A binder to a polar protein surface has to replace the hydrogen bonds that the surface already makes with water, while finding enough nonpolar contact to stay in place. That problem arose here on N-formylglutamate deformylase from Alphaproteobacteria, at a site combining helix, loop and strand. All structures, and all gains, losses or ties in binding, were estimated by computation rather than measured.

Target sequence: MSIPHVGQYIPDAIVGNLMPVGTNVGDTDWYLDRLYDFADELGASVLKANYSRYVIDLNRAPDGKPLYPGSNNTELVPTSTFNEELLYKSGRNPTSDEILTRREAYWVPYHKCILDTINELRDRFGYCVLFDCHSIKSILPRFFEGKLSDFNLGTAEGESCDIELENLLAGALSKYSNYSLAVNGRFKGGYITRQYGNPREGVHAFQLELSTSTYMDEEPVFKWREDLADLVRPSLKHLMQVAISWTPK

Starting minibinder sequence: QEYEFDIDLRGDDGRTRRARVRMRLYPGGFEFQLSVSNPSESEEAQVIRAAKRAARELRRRLQ

Predicted starting complex, target first:
């Protein structure tokens, strides 16, 4: 299980260059480590980022286009919020050299840990299941019209995992019918799902993009809702039980 | 565009339940919401198969 956007920490050197909106870390995948606190009990390995996605987006390719003078870099190191607000003070956008430094410091170690864990599990069991765990605001006009589905399962249109596994995961999420489910809808899987998902080589990857409205109050409060979380957790636990118990045939 | 239709689900006891499905299509994917509560494990598979069949049928009609 990878939770690449749950972290909120921004190094002091970077904080000094940020607009106030950047220091609020508003585009965090809030509370996913709390929401999935049952993962260890189920025997899942969990990797989570401590650093904010504003430092570097771990779910993006490392060869993102370099920043040009006067251009925003929105691929690997974001320079604007999901609401299209500038993250950096005027003249303080990260340079290409700073982006490379962040890549080597944060991106490379995170992805090395994923790859080493995949290789360990394949050596032991002959296969691996990778869950790329995300959440996003249910209303976000920059990326989609209207309200997002509650559950957004991505398998790179069936390319990242076995079709039986996809069907079982979708079935698990549909058990509690008061939630909507999209399969390869607006969110089909990001870099981690697409890069590591290779069922021919025994790696089965999928992404869940969860609407934050299923477990918390969204903007402007970003408040944990225990009552909502208790309602959605059975679906998430069932999803993970399927992911842990499935074996290729 | 959104589509609405009913599907039949067979329970483990042989009884049939009808469920209302609301569906939207995406390239290579779909979104749906179901109006039946607490489907069994056998009903889960039926729902996903029915949703995928409906998505294929709707795509064929839109060629």
């Amino acid at each position: 299980m990878s939770i690449p956007h749950v972290g909120q920490y921004i190094p002091d050197a970077i904080v000094g260059n940020l607009m106030p909106v950047g220091t609020n870390v508003g585009d965090t995948d809030w509370y996913l480590d709390r929401l999935y606190d049952f993962a260890d009990e189920l025997g899942a390995s969990v990797l989570k980022a401590n650093y904010s996605r504003y430092v570097i987006d771990l779910n993006r390719a490392p060869d993102g286009k370099p920043l040009y003078p006067g251009s925003n870099n929105t691929e690997l190191v974001p320079t604007s919020t999901f609401n299209e607000e500038l993250l950096y003070k005027s003249g303080r956008n990260p340079t290409s050299d700073e982006i490379l430094t962040r890549r080597e410091a944060y991106w490379v170690p995170y992805h090395k840990c994923i790859l080493d864990t995949i290789n360990e599990l394949r050596d032991r069991f002959g296969y691996c299941v990778l869950f790329d765990c995300h959440s996003i605001k249910s209303i976000l006009p920059r990326f989609f019209e209207g309200k997002l589905s509650d559950f957004n399962l991505g398998t790179a249109e069936g390319e990242s995992c076995d079709i039986e596994l996809e069907n079982l995961l979708a079935g698990a999420l549909s058990k509690y019918s008061n939630y909507s489910l999209a399969v390869n809808g607006r969110f089909k899987g990001g870099y981690i799902t697409r890069q590591y998902g290779n069922p021919r080589e025994g790696v089965h990857a999928f992404q869940l993009e969860l609407s934050t409205s299923t477990y918390m109050d969204e903007e402007p409060v970003f408040k944990w809702r225990e009552d909502l979380a208790d309602l959605v957790r059975p679906s998430l636990k069932h999803l993970m039980q399927v992911a842990i118990s499935w074996t290729p045939k | 565009q959104e589509y609405e239709f009913d599907i039949d689900l067979r329970g483990d006891d042989g009884r049939t339940r009808r469920a209302r499905v609301r569906m939207r299509l995406y390239p290579g994917g779909f979104e749906f919401q179901l109006s039946v509560s607490n489907p069994s494990e056998s009903e889960e598979a039926q729902v996903i198969r029915a949703a995928k069949r409906a998505a294929r049928e709707l795509r064929r009609r839109l060629q």

Each round was compared with the baseline, the best design up to that point. The first baseline was the starting design, which could not be placed reliably on the target. All changes were made in the 63-residue binder, and every residue numbered above 63 belongs to the target.

## Round 1: E44F

E44F replaced a glutamate in the binder's helix, which had no assignable contacts, with an aromatic residue. For binding to the target, the change was predicted to be detrimental. The variant also lacked a reliable placement, so contacts could not explain the loss.

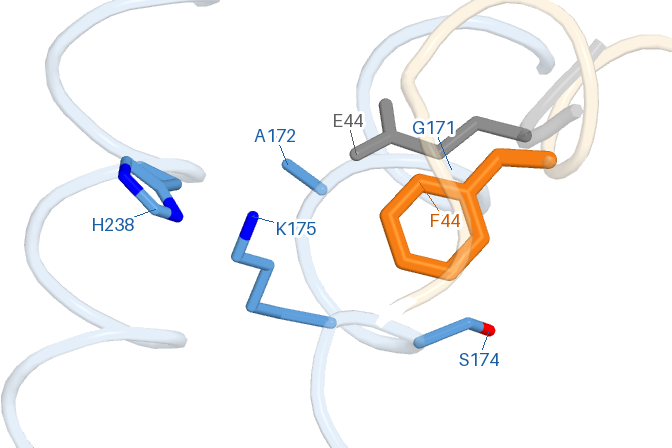
E44F near target G171, K175 and H238, with the old side chain gray, the new one orange and target residues blue. Dashes in these pictures mark polar contacts in a single prediction; the text goes by what most predictions agree on, which may be fewer bonds.

## Round 2: G28D

G28D put an acidic side chain on a loop glycine with no established partners. In the prediction, it probably left the binder binding less tightly. No binding mode emerged, although the loop may have needed glycine's backbone freedom.

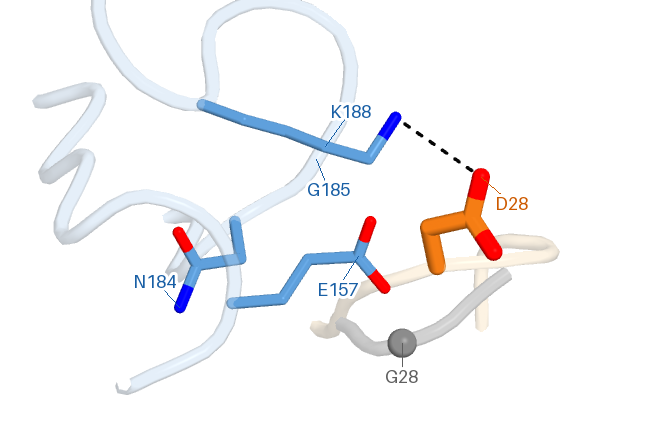
G28D with target E157, N184, G185 and K188.

## Round 3: F32Y

F32Y added a hydroxyl to a ring on the binder's third strand, whose contacts were likewise undefined. In computed binding, the advantage went to the baseline. The variant's position remained uncertain and offered no structural explanation.

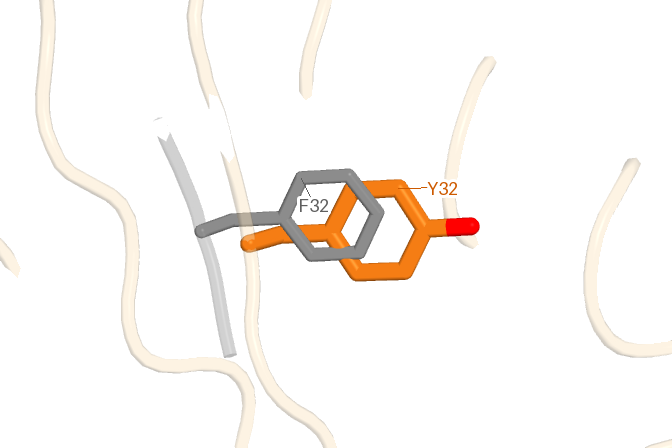
F32Y, with the old binder laid onto the new pose and no target residue close enough to be drawn.

## Round 4: G29H+E44D

G29H+E44D enlarged a third-strand glycine and shortened the helix glutamate, neither of which had known contacts. The variant was predicted to bind less strongly than the baseline. It found no dependable placement, and the loss could not be assigned to either change.

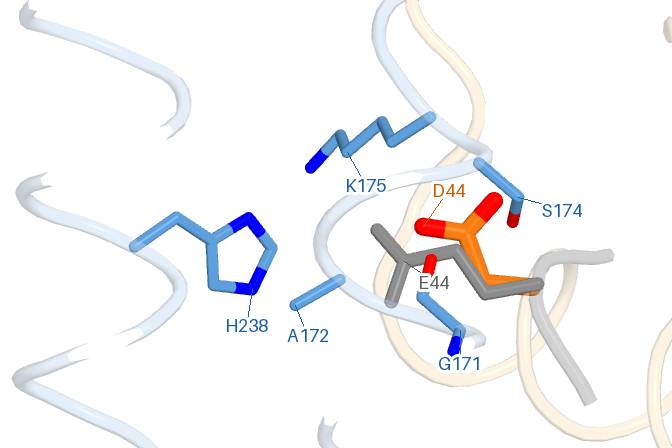
E44D with target G171, S174, K175 and H238.

## Round 5: V36S

V36S exchanged a loop valine, also without defined partners, for a small polar residue. Judged against the baseline, the variant's modelled hold on the target was far firmer. A credible complex appeared, with the S36 backbone hydrogen-bonded to target S177. Because that bond did not use the new hydroxyl, serine may have acted indirectly, by letting the loop settle against the target. V36S was carried forward.

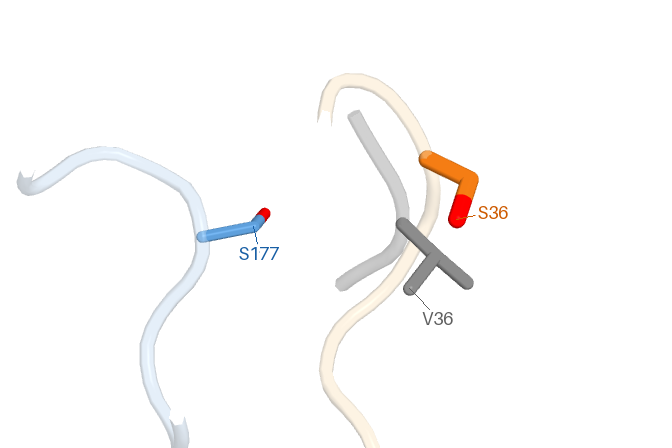
V36S beside target S177.

## Round 6: G28N

G28N altered the loop glycine, which now lay at the fringe of target E157, N184 and K188. The model suggested that affinity was lower than before. N28 packed against E157 and hydrogen-bonded to it, but the P27 backbone lost its bond to K188, and E31 lost its bond and packing with S149. As with aspartate earlier, a side chain here may have constrained the loop, at a cost the new bond did not repay.

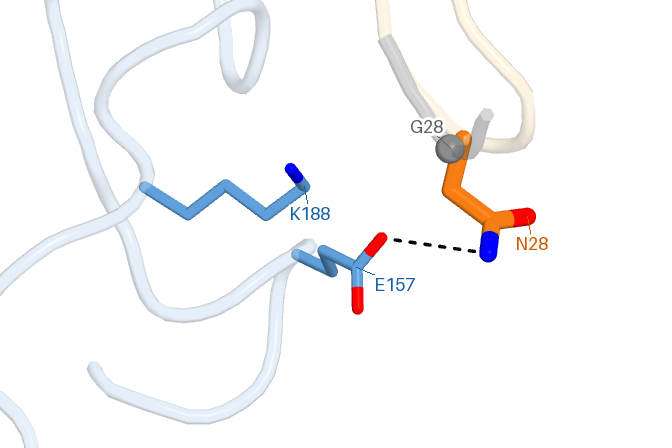
G28N with target E157 and K188.

## Round 7: N38S

N38S shortened a loop asparagine that rested against target K175 and Y176 and hydrogen-bonded to the backbone and side chain of S177. The change was computed to be detrimental to binding. S38 bonded to the K175 backbone instead, while neighboring P39 gained packing on S174 but lost its backbone bond to K175. Serine was probably too short to reproduce the amide's links to S177.

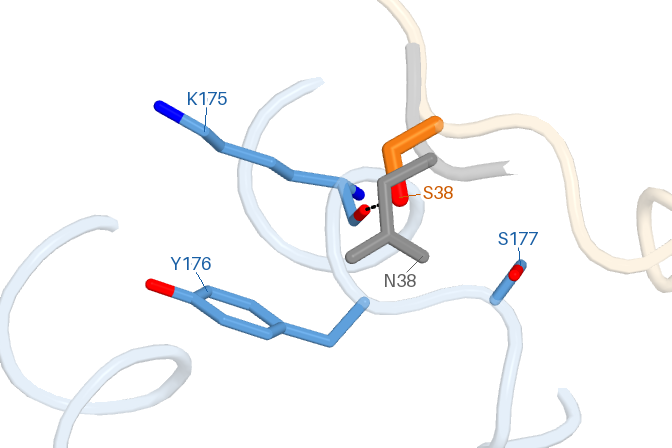
N38S with target K175, Y176 and S177.

## Round 8: E44I

E44I replaced the helix glutamate, which packed against target G171 and H238 and hydrogen-bonded to the histidine. According to the prediction, it probably left the binder binding more tightly. I44 lay against G171 and K175. The H238 contacts disappeared, as did F32 packing on S174, N38 packing on K175 and the P39 backbone bond to K175. Nonpolar contact with the lysine's aliphatic stem may have helped in this background, but the contacts did not clearly explain the gain. E44I joined the baseline.

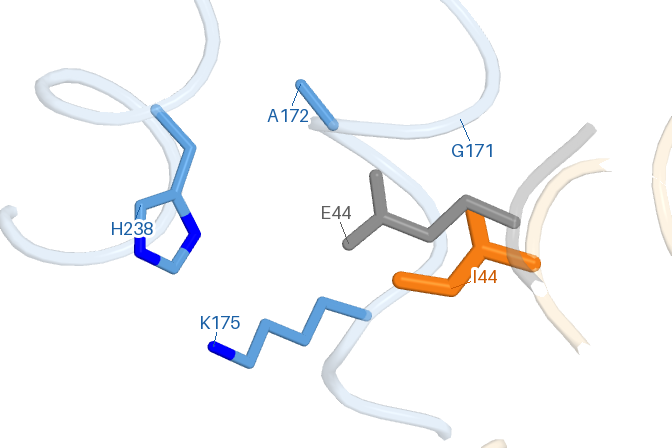
E44I with target G171, A172, K175 and H238.

## Round 9: F30D

F30D substituted a small acid for a third-strand phenylalanine that packed on target V183 and formed a main-chain hydrogen bond with it. In predicted binding, the baseline had a large advantage. The variant could no longer be positioned reliably. Aspartate favors strands poorly and offers little nonpolar surface, so it probably undermined both pairing and packing.

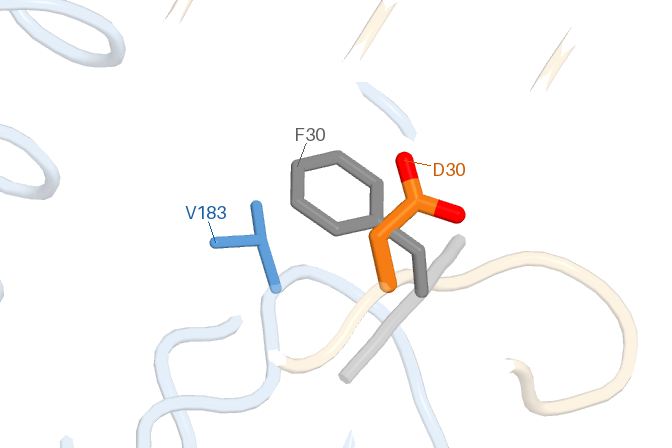
F30D beside target V183.

## Round 10: G28N+G29A

G28N+G29A added side chains to adjacent glycines, with G28 grazing target E157, N184 and K188, and G29 grazing V183, N184 and K188. The variant was expected to bind far less strongly than the baseline. No trustworthy complex remained. Together the changes may have distorted the turn leading into F30, although alanine's own share was not isolated.

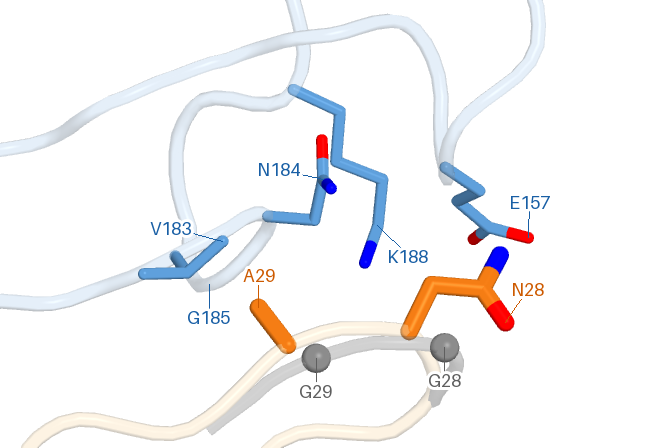
G28N+G29A near target E157, V183, N184 and K188, with the variant laid onto the earlier design's pose.

## Round 11: F30V

F30V placed a smaller, branched hydrophobic residue where phenylalanine paired with and packed on target V183. Relative to the baseline, the variant's computed hold was far looser. The defined binding mode vanished again. Valine is nonpolar and well suited to strands, so the position appeared to need phenylalanine's size or flat ring as well.

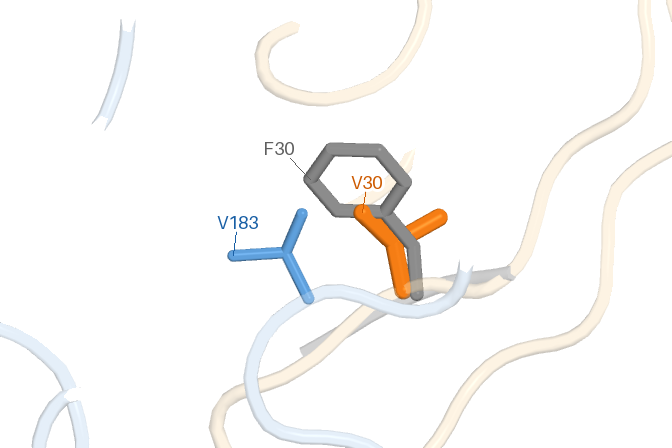
F30V beside target V183.

## Round 12: N38I

N38I removed the amide that hydrogen-bonded to target S177, in a residue that also packed on Y176. The model indicated lower affinity than before. I38 packed on Y176 and S177 but could not supply the side-chain bonds. Q33 and S36 also lost their bonds to S177, and P39 its packing on K175. Together with N38S, this suggested that the position needed both polarity and reach.

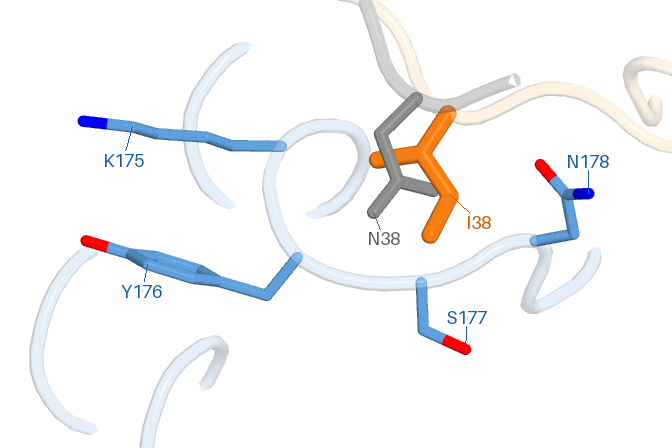
N38I with target K175, Y176, S177 and N178.

## Round 13: T16V+S37D

T16V+S37D changed a second-strand threonine with no persistent target contact and a loop serine that only brushed target S177. The pair was predicted to be strongly detrimental to binding. Neither new residue engaged the target steadily. I44 gained packing on S174, but Q33 and S36 lost their bonds to S177, and N38 no longer rested on Y176. The losses clustered around position 37, which hinted at the aspartate, but an effect of T16V could not be excluded.

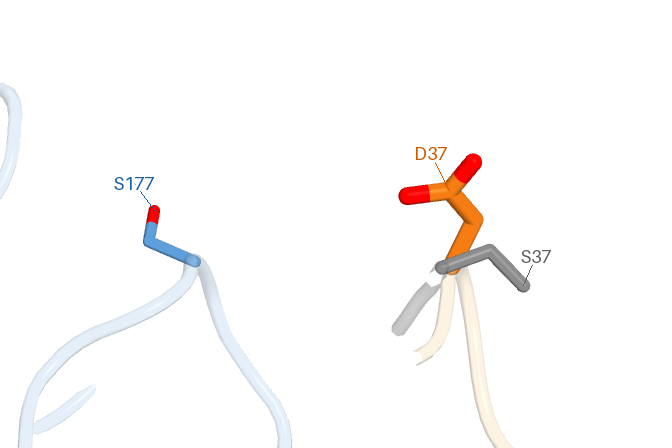
S37D near target S177.

## Round 14: E31S+P39L

E31S+P39L replaced a third-strand glutamate that hydrogen-bonded to target S149 and packed on S149 and A182, along with a loop proline that packed on K175. As modelled, the pair probably left the binder binding more tightly.

S31 retained only the A182 packing. L39 and N38 each formed main-chain bonds with K175, while E41 gained packing on K175 and F32 on S174. Y26 lost contact with R186, and Q33 lost its S177 bond and Y179 packing. Unlike proline, leucine has a backbone NH to donate, which may have improved the pairing of the loops, though this round did not separate the changes. Both were carried forward.

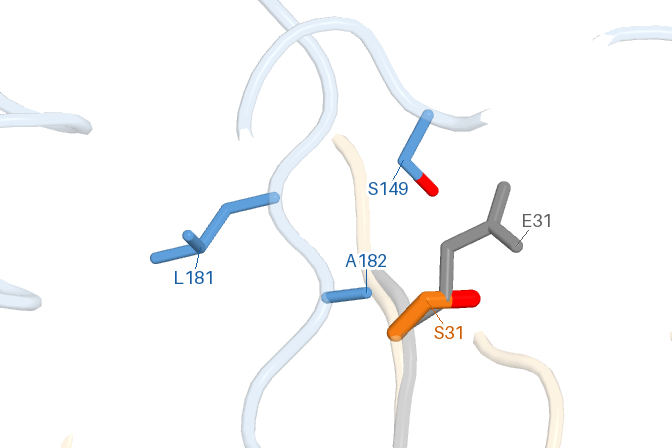
E31S with target S149, L181 and A182.

## Round 15: G29W

G29W introduced a bulky ring at the glycine that skimmed target V183, N184 and K188. For predicted binding, the comparison favored the baseline. W29 packed on L148, A182, G185 and R186, and the binder shifted. Y26 bonded to the K147 backbone, P27 met E145, and Q33 regained its S177 bond. However, the F30 pairing with V183, the P27 bond to K188 and Y26 packing on G185 were lost. The ring apparently made room for itself at the expense of strand pairing.

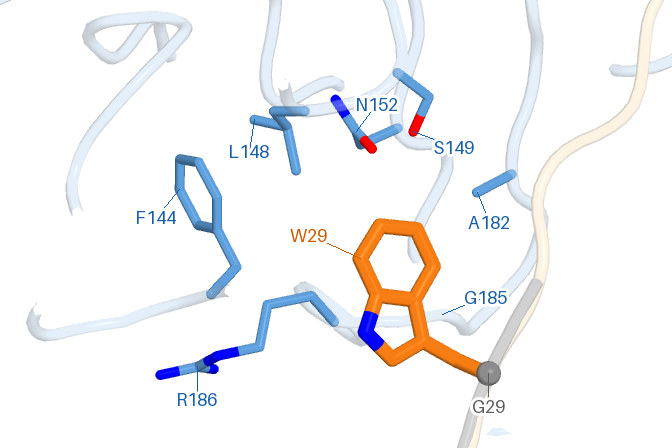
G29W with target L148, A182, G185 and R186, with the old binder laid onto the new pose.

## Round 16: S36V+I44E

S36V+I44E restored two starting residues. S36 by now made only marginal contact with target S177 and N178, while I44 packed on G171, S174 and K175. The variant was computed to bind more strongly than the baseline.

V36 remained peripheral, and E44 packed on G171 and H238 and recovered its bond to the histidine. Q33 and S37 bonded to the S177 backbone, and Q33 packed on Y179. Q33 gave up a bond to N178, and E41 its packing and salt bridge with K175. Neither reversion could be credited alone, but the earlier benefits of serine and isoleucine seemed to have depended on the surrounding sequence. Both reversions were kept.

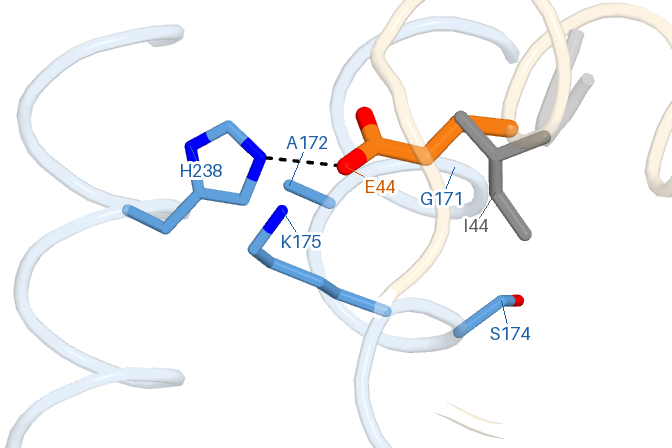
I44E with target G171, S174, K175 and H238.

## Round 17: L39P

L39P returned proline to a position where leucine packed on target S174 and K175 and hydrogen-bonded through its backbone to the lysine's main chain and side chain. Against the baseline, the variant's predicted hold was far looser. P39 kept only the K175 packing, S37 lost its bond and packing with S177, and Q33 left Y179. This isolated the importance of L39, probably because proline lacks the backbone donor and restricts the loop's shape.

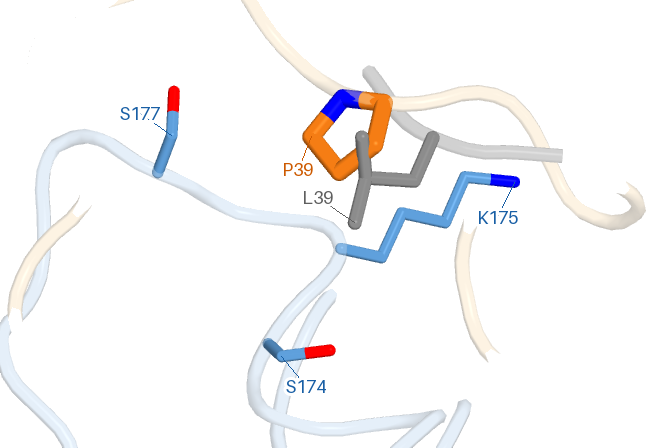
L39P with target S174, K175 and S177.

## The final design and the site's preferences

The best design came from round 16 and was predicted to bind far better than the start, with a confidently modelled interface. It differed from the starting sequence only by E31S+P39L.

Final sequence: QEYEFDIDLRGDDGRTRRARVRMRLYPGGFSFQLSVSNLSESEEAQVIRAAKRAARELRRRLQ

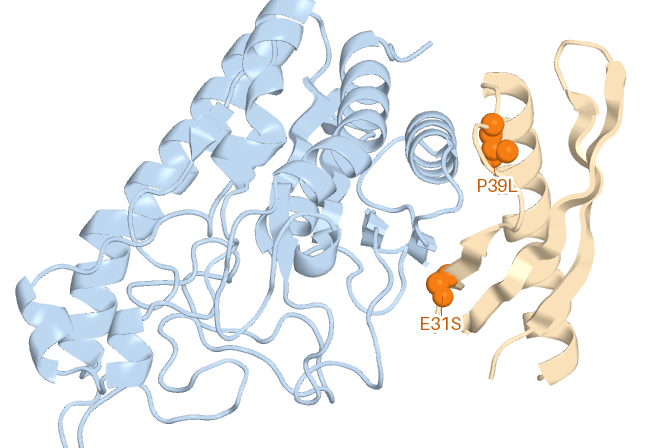
The final complex, with the target pale blue, the binder pale orange and side chains that differ from the start shown as orange spheres.

The predictions favored an interface built on backbone pairing. On the binder's third strand, F30 and F32 paired with and packed on target V183 and L181, with F32 also reaching S174. Phenylalanine was preferred to aspartate or valine at 30, and to tyrosine at 32 in the poorly placed starting design. Small S31 sat against A182, although its benefit was never isolated. Just before this strand, Y26 packed on G185 and the P27 backbone bonded to K188, with glycines favored at 28 and 29.

Target K175 to S177 called for polar partners and an available backbone. Q33 and S37 bonded to the S177 main chain, while N38 and L39 paired with K175. The predictions favored asparagine at 38 and leucine over proline at 39, with position 37 tentatively best left small and neutral.

On the binder's helix, E44 bonded to H238, nonpolar I48 packed on N167, A170 and G171, and K52 formed a salt bridge with E166 and a hydrogen bond with N167. Positions 48 and 52 were never varied, and the preferences at 36 and 44 appeared to depend on context. Overall, the predictions argued against side chains at 28 and 29, a smaller residue at 30, loss of the amide at 38, proline at 39, and new contacts that displaced the backbone pairing.